Editing an antibody against a bacterial DOPA 4,5-dioxygenase

Our starting design is an antibody Fv, a heavy and a light variable domain, modelled with loops from both chains resting against a bacterial DOPA 4,5-dioxygenase.

The target: MEKDIIKITGFHAHVYFDPMSREAATRIREGLDTKFDVRLGRWHDQPVGPHPKAMYQVAFLPNQFDKVVPWLMLNREGLVILVHPETGNDVADHTDNSLWLGEKLELNIDFLRR

The starting design: VH: EVQLQQSGPELVKPGASVKMSCKASGYTFTKYSMHWVKQKPGQGLEWIGYIKPKTGLAKYNEKFKGKATLTSDKSSSTAYMELSSLTSEDSAVYYCARLDEEDYWGQGTLVTVSA VL: DIVMTQSPATLSVTPGDRVSLSCRASQSVIYLLHWYRQKSHESPRLLIKYVSSLESGIPSRFSGSGSGSDFTLSINSVEPEDVGVYYCQNVAGVVDTFGSGTKLEIK

Every structure here is computed, and each outcome comes from a prediction about the interface rather than a measured affinity. Numbering is sequential along each chain, without an antibody scheme. Binder residues carry a heavy-chain or light-chain label, and all others belong to the target.

The heavy chain's second loop lies along the target from Asp33 to Arg39, with heavy-chain Lys52 and Lys59 pairing with Asp33 and Asp37. Its acidic third loop faces Arg22, Arg29 and Arg42. The light chain covers the neighbouring surface, from Arg39 and Gln57 across to His51 and Phe111. Each mutant is built on, and compared with, the best design so far, which we call the template.

We begin with heavy-chain lysine 54 to leucine, heavy-chain aspartate 103 to asparagine and light-chain tyrosine 50 to phenylalanine. This mutant is predicted to bind more loosely, so the template stays. Heavy-chain position 54 only grazes Thr34 either way, but neutralizing heavy-chain Asp103 removes its salt bridge to Arg42. The light-chain ring keeps His44 and trades Val48 for Arg42. The lost charge pair may matter, though we cannot separate the edits.

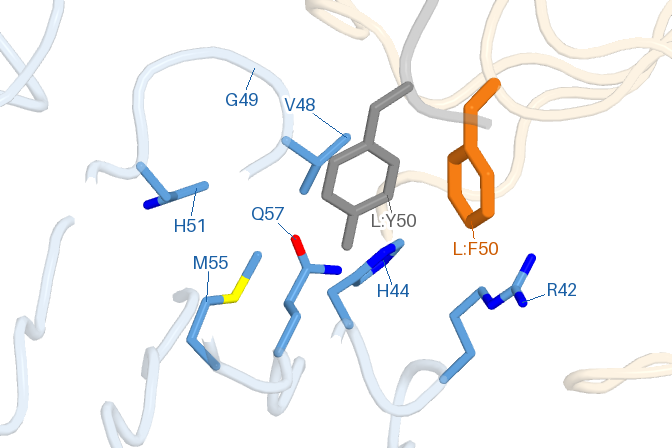
Light-chain tyrosine 50 to phenylalanine near Arg42, His44 and Val48, with the old side chain gray, the new one orange and the target's residues blue. Throughout, dashed lines are the polar contacts of just the one model drawn; the text goes by what most predictions agree on, which may be fewer bonds.

Next come light-chain tyrosine 31 to methionine and light-chain serine 52 to glycine. Their predicted effect on binding is strongly unfavorable. Light-chain Tyr31, in the first loop, lies against Pro50, His51 and Phe111 and hydrogen-bonds to His51; methionine reaches only Gly49 and Phe111. Light-chain position 52 makes no lasting contact in either form. The pose shifts, and the heavy chain loses hydrogen bonds to the target's backbone, suggesting that the tyrosine helps position the antibody.

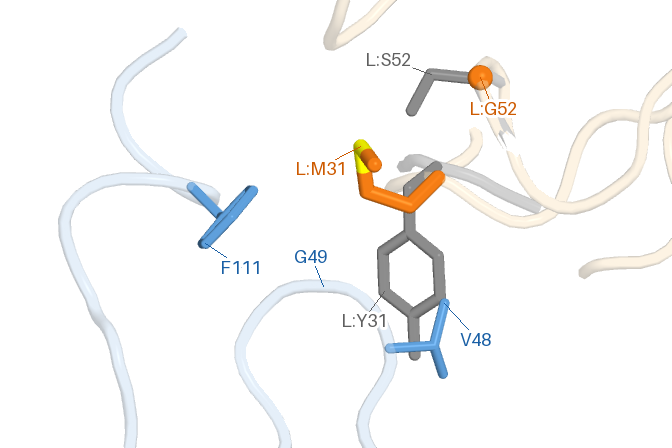
Light-chain tyrosine 31 to methionine and serine 52 to glycine near Val48, Gly49 and Phe111, with the old binder laid onto the new pose.

Now take light-chain tyrosine 31 to tryptophan. Of the two, template and mutant, the better predicted binder is the template, by far. The mutant cannot be placed reliably, so we have no new contacts to read. Tryptophan is larger and lacks the hydroxyl, and aromatic character alone seems insufficient here.

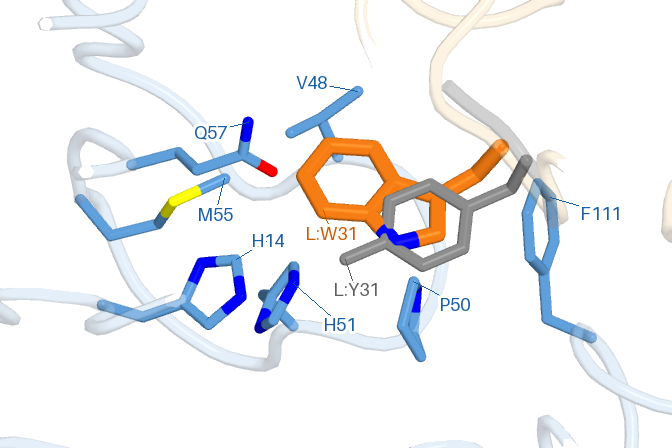
Light-chain tyrosine 31 to tryptophan, with Pro50, His51 and Phe111.

Introduced into the template, heavy-chain lysine 31 to arginine and light-chain valine 95 to tyrosine produce a predicted gain in binding. Neither original residue holds a steady contact. The arginine, in the first heavy-chain loop, forms a salt bridge with Glu30, while the tyrosine, in the third light-chain loop, brushes Arg39 and Leu61. Either longer reach could contribute. Both edits go into the new template.

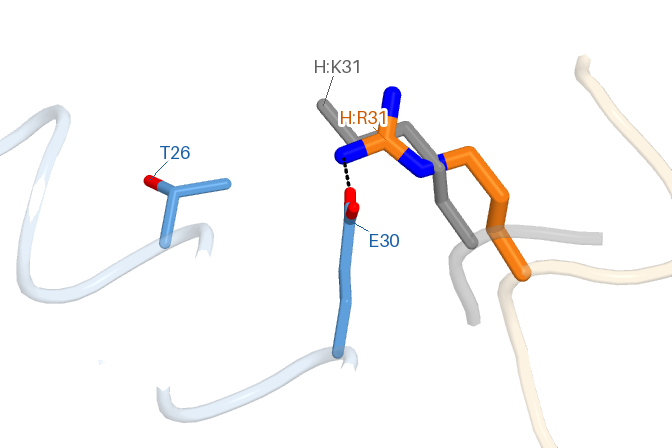
Heavy-chain lysine 31 to arginine, with Thr26 and Glu30.

With light-chain tyrosine 50 to tryptophan, predicted affinity goes down. In this template the tyrosine, in the second loop, touches Arg42, His44 and Val48 and hydrogen-bonds to His44 and the Arg42 backbone. Tryptophan keeps His44 and Val48 and extends to His51 and Met55, but lets go of Arg42. The added surface apparently fails to repay that loss, and we keep tyrosine.

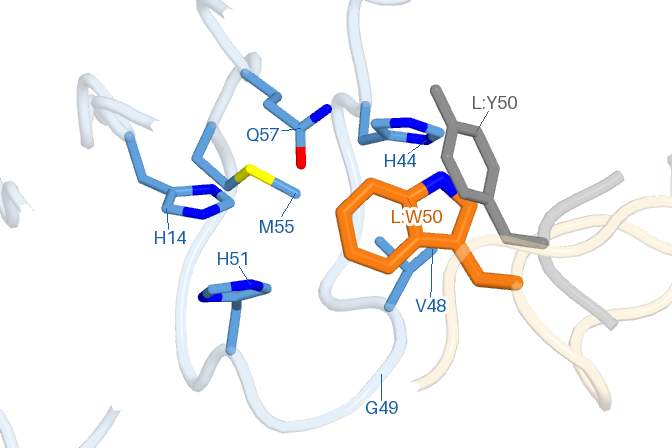
Light-chain tyrosine 50 to tryptophan, with His44, Val48, His51 and Met55.

As for light-chain leucine 32 to asparagine, this mutant is predicted to bind more tightly. Leucine merely rests against Gln57, whereas asparagine hydrogen-bonds to it, plausibly a better match for a polar amide. Other contacts rearrange too: heavy-chain Glu101 leaves Arg22, takes over Arg29 from heavy-chain Asp100, and bonds to Arg42 through its own backbone. This mutant becomes the template.

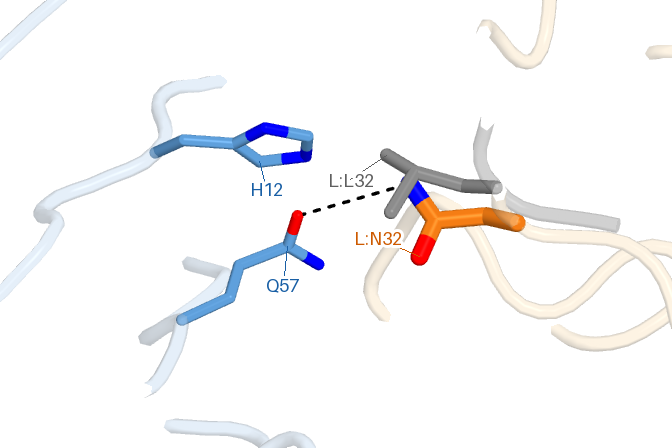
Light-chain leucine 32 to asparagine, with His12 and Gln57.

For light-chain serine 53 to glutamate with light-chain alanine 92 to histidine, the computed effect on binding is unfavorable. The glutamate gains a salt bridge to Arg42 where serine had no steady partner. But the alanine, in the third loop, uses its backbone to hydrogen-bond to His12 and Gln57, and histidine loses those bonds while only skimming Thr9 and Glu86. That loss probably outweighs the new charge pair.

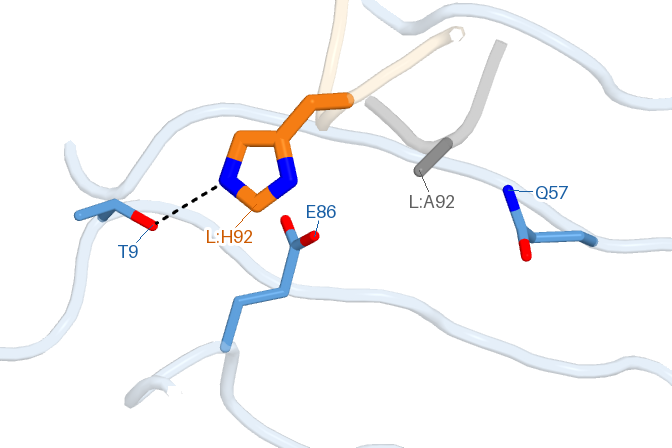
Light-chain alanine 92 to histidine, with Thr9, Gln57 and Glu86.

Now combine heavy-chain tyrosine 32 to phenylalanine with light-chain serine 53 to glutamate and alanine 92 to histidine. Between this mutant and the template, the prediction favors the template. Neither the phenylalanine nor the glutamate engages the target, just like the residues they replace. Light-chain His92 again lacks the backbone bonds to His12 and Gln57, which points to the same explanation.

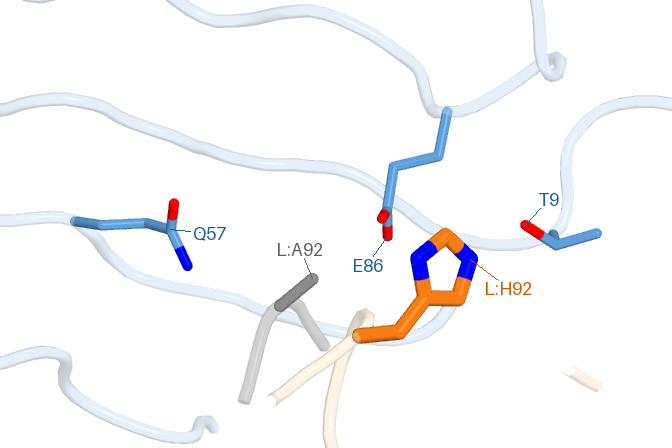
Light-chain alanine 92 to histidine in the triple mutant, with Thr9, Gln57 and Glu86.

Placed in the template, heavy-chain leucine 99 to proline and light-chain serine 53 to glutamate produce essentially no net change in predicted binding. Heavy-chain position 99 stays out of steady contact. The new glutamate pairs with Arg42, but heavy-chain Glu101 loses its links to Arg29 and Arg42, so gain and loss may cancel. The template stands.

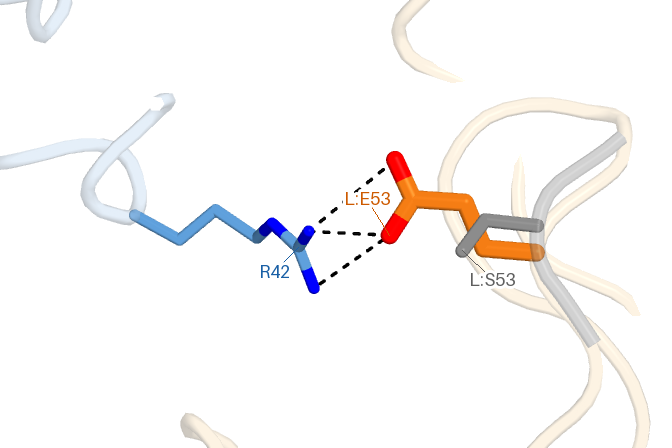
Light-chain serine 53 to glutamate, with Arg42.

With heavy-chain tyrosine 50 to aspartate, light-chain lysine 49 to arginine and light-chain aspartate 96 to glutamate, predicted affinity falls sharply. The light-chain edits conserve charge: framework position 49 still sets a positive group beside Arg42, now touching it, and position 96 still pairs with Arg39. The heavy-chain aspartate, however, loses the ring's contact with Arg39 and forms no salt bridge in return. Nearby contacts with Asp33 and Asp37 also slip. Removing the ring is a plausible cause, but is not isolated.

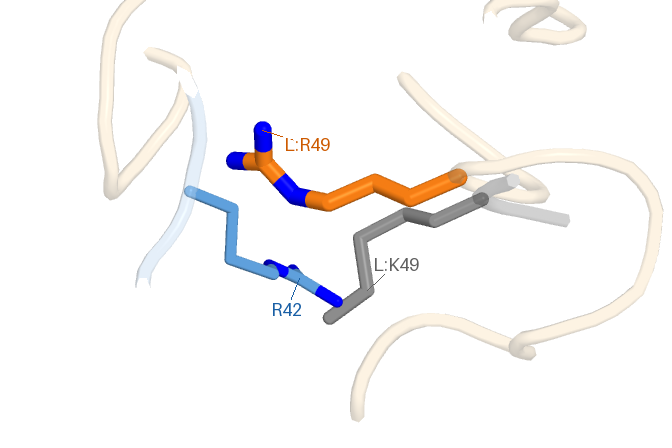
Light-chain lysine 49 to arginine, with Arg42.

Turning to light-chain tyrosine 31 to threonine with light-chain tyrosine 50 to lysine, we get a mutant expected to bind more loosely. Threonine gives up the whole patch from Val48 to His51, along with Phe111, presumably because it is too short. Lysine lies along His44 and Val48 but loses Arg42 and its backbone bond. Both tyrosines stay in the template.

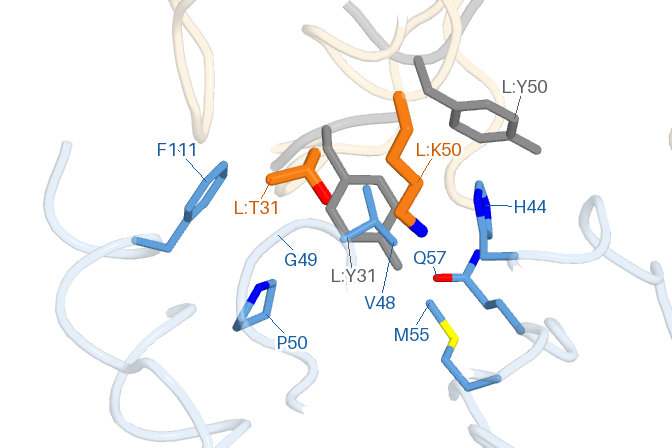
Light-chain tyrosine 31 to threonine and tyrosine 50 to lysine, with His44, Val48, Pro50 and Phe111.

For heavy-chain tyrosine 50 to phenylalanine, heavy-chain leucine 57 to phenylalanine and light-chain isoleucine 30 to leucine, the modelled effect on binding is very unfavorable. Yet each keeps its partners: Arg39 for the first, Asp37 for the second, and Asp90, Phe111 and Leu112 for the third. Heavy-chain Glu101 loses its links to Arg29 and Arg42 while other salt bridges appear. These contacts do not explain so large a drop.

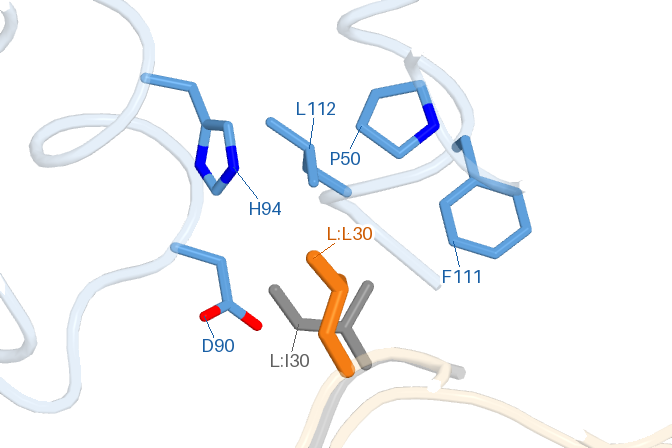
Light-chain isoleucine 30 to leucine, with Asp90, Phe111 and Leu112.

Consider heavy-chain aspartate 100 to threonine, light-chain asparagine 32 to glutamine and light-chain tyrosine 95 to methionine. Of mutant and template, the template is by far the better predicted binder. Threonine swaps a glancing contact with Leu40 for one with Arg29, and glutamine still hydrogen-bonds to Gln57. Methionine loses the tyrosine's contact with Leu61 and just brushes Arg39. That loss, the longer amide or the missing negative charge could each contribute.

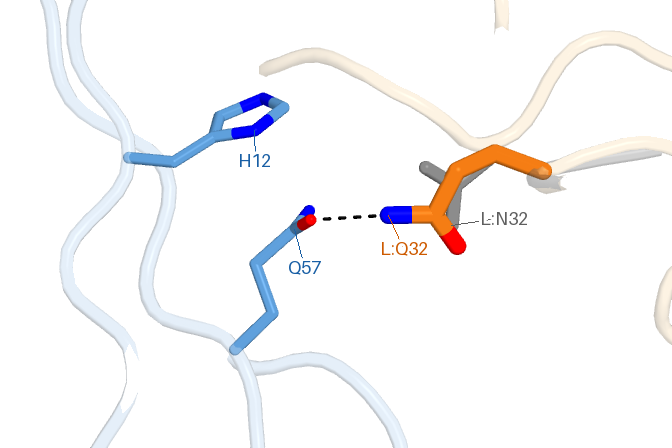
Light-chain asparagine 32 to glutamine, with His12 and Gln57.

Introduced alone, light-chain serine 53 to glutamate produces no appreciable change in predicted binding. Where serine had no partner, glutamate only grazes His44, and no salt bridge to Arg42 forms. This seems to be a tolerant position at the rim, and the template is unchanged.

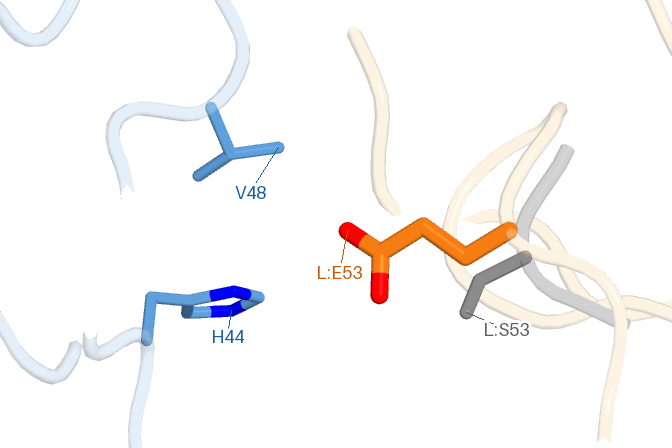
Light-chain serine 53 to glutamate, with His44 and Val48.

With light-chain alanine 92 to histidine alone, predicted affinity is far down. The backbone bonds to His12 and Gln57 vanish, leaving a faint contact with Glu86, and heavy-chain Glu101 loses its links to Arg29 and Arg42. In this template the histidine is enough to cause the drop, probably because the loop cannot seat it while keeping those backbone bonds.

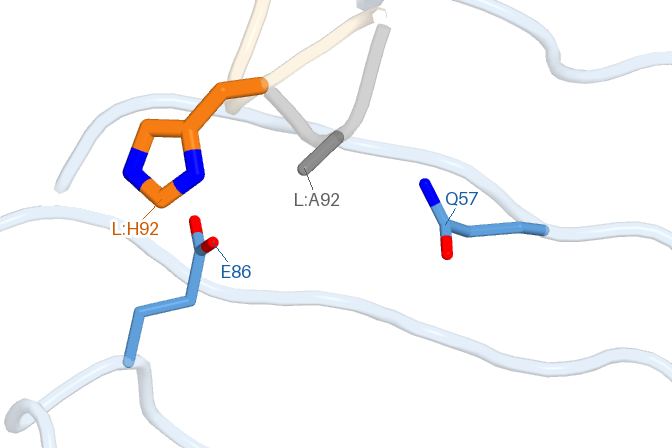
Light-chain alanine 92 to histidine as a single edit, with Gln57 and Glu86.

As for heavy-chain lysine 54 to arginine with light-chain alanine 92 to serine, the mutant is predicted to bind much like the template. Arginine settles more fully against Thr34, and the small serine preserves the backbone bonds to His12 and Gln57. That fits the idea that these bonds matter more than the alanine itself. Neither edit is carried forward.

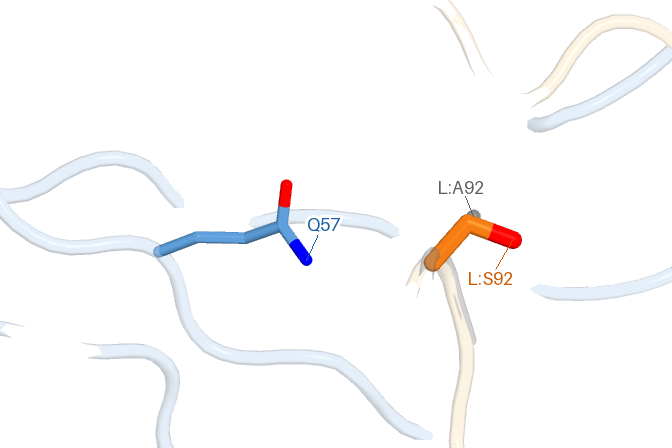
Light-chain alanine 92 to serine, with Gln57.

For heavy-chain lysine 59 to phenylalanine with heavy-chain glutamate 101 to aspartate, the predicted effect on binding is unfavorable. Phenylalanine touches Asp37 and Leu61 but cannot replace the lysine's salt bridge to Asp37. The shorter aspartate loses the links to Arg29 and Arg42 and only skims Arg42 and Trp43. Each edit removes a charge pair, so either may be responsible.

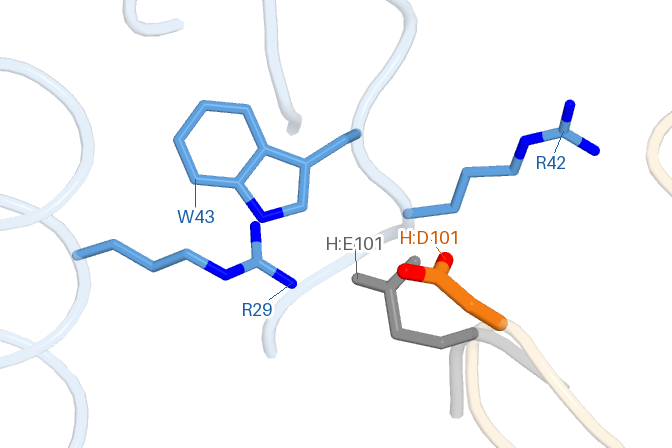
Heavy-chain glutamate 101 to aspartate, with Arg29, Arg42 and Trp43.

Now take three light-chain edits: valine 51 to alanine, serine 53 to glutamate and alanine 92 to histidine. Of mutant and template, the better predicted binder is the mutant. Light-chain position 51 has no steady contact before or after, and the glutamate brushes His44 and Val48. This time the histidine keeps the backbone bonds to His12 and Gln57, lies against His12 and Glu86, and hydrogen-bonds to Glu86. The same mutant without light-chain Ala51 fared worse than the template, so that edit makes the difference in this combination. Perhaps the smaller side chain lets the loops settle, though its contacts do not show how. All three edits are kept.

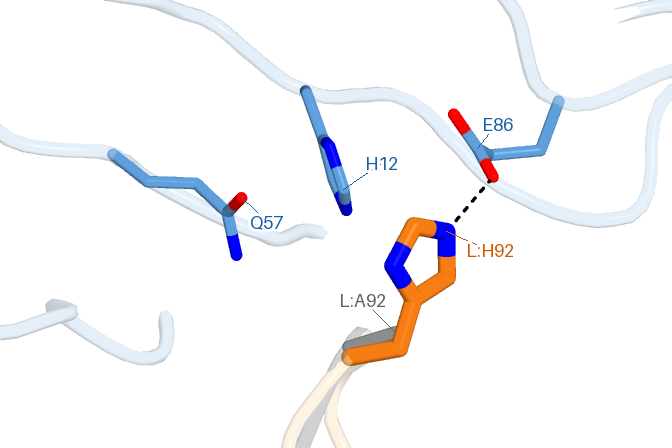
Light-chain alanine 92 to histidine, with His12, Gln57 and Glu86.

That mutant is the best design overall, with a confidently modelled interface and far better predicted binding than the start. It carries heavy-chain Arg31 and light-chain Asn32, Ala51, Glu53, His92 and Tyr95, although the arginine's bridge to Glu30 is not among its final contacts.

The final design: VH: EVQLQQSGPELVKPGASVKMSCKASGYTFTRYSMHWVKQKPGQGLEWIGYIKPKTGLAKYNEKFKGKATLTSDKSSSTAYMELSSLTSEDSAVYYCARLDEEDYWGQGTLVTVSA VL: DIVMTQSPATLSVTPGDRVSLSCRASQSVIYNLHWYRQKSHESPRLLIKYASELESGIPSRFSGSGSGSDFTLSINSVEPEDVGVYYCQNVHGVYDTFGSGTKLEIK

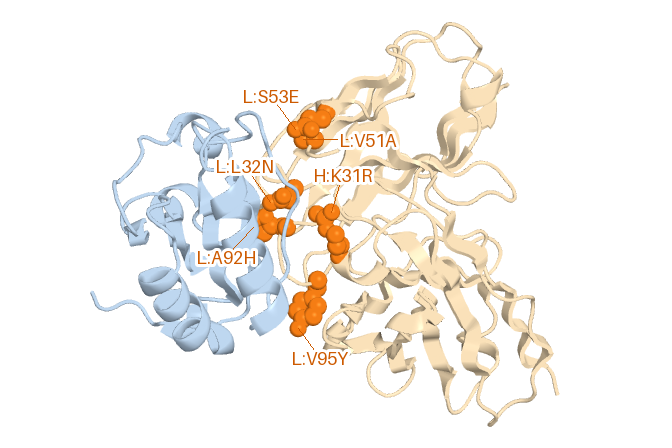
The whole final complex, with the target pale blue, the binder pale orange and the side chains that differ from the start as orange spheres.

So what does this target want? The predictions favor tyrosine at light-chain 31, against Pro50, His51 and Phe111, and at light-chain 50, against Arg42 and His44. They favor a short amide at light-chain 32 for Gln57, and a backbone at light-chain 92 that can bond to His12 and Gln57. Alanine or serine allows that, while histidine does so, and adds a bond to Glu86, only in the mutant with light-chain Ala51 and Glu53.

The favored designs also match charges: heavy-chain Lys52 and Lys59 with Asp33 and Asp37, heavy-chain Glu101 with Arg29, and light-chain Asp96 with Arg39. They keep heavy-chain Tyr50 against Arg39 and light-chain Tyr95 against Leu61, though the evidence there comes from combined edits. The predictions argue against enlarging or replacing the light-chain tyrosines at 31 and 50, against giving up established salt bridges, and against any extra contact bought at the cost of the backbone bonds to His12 and Gln57.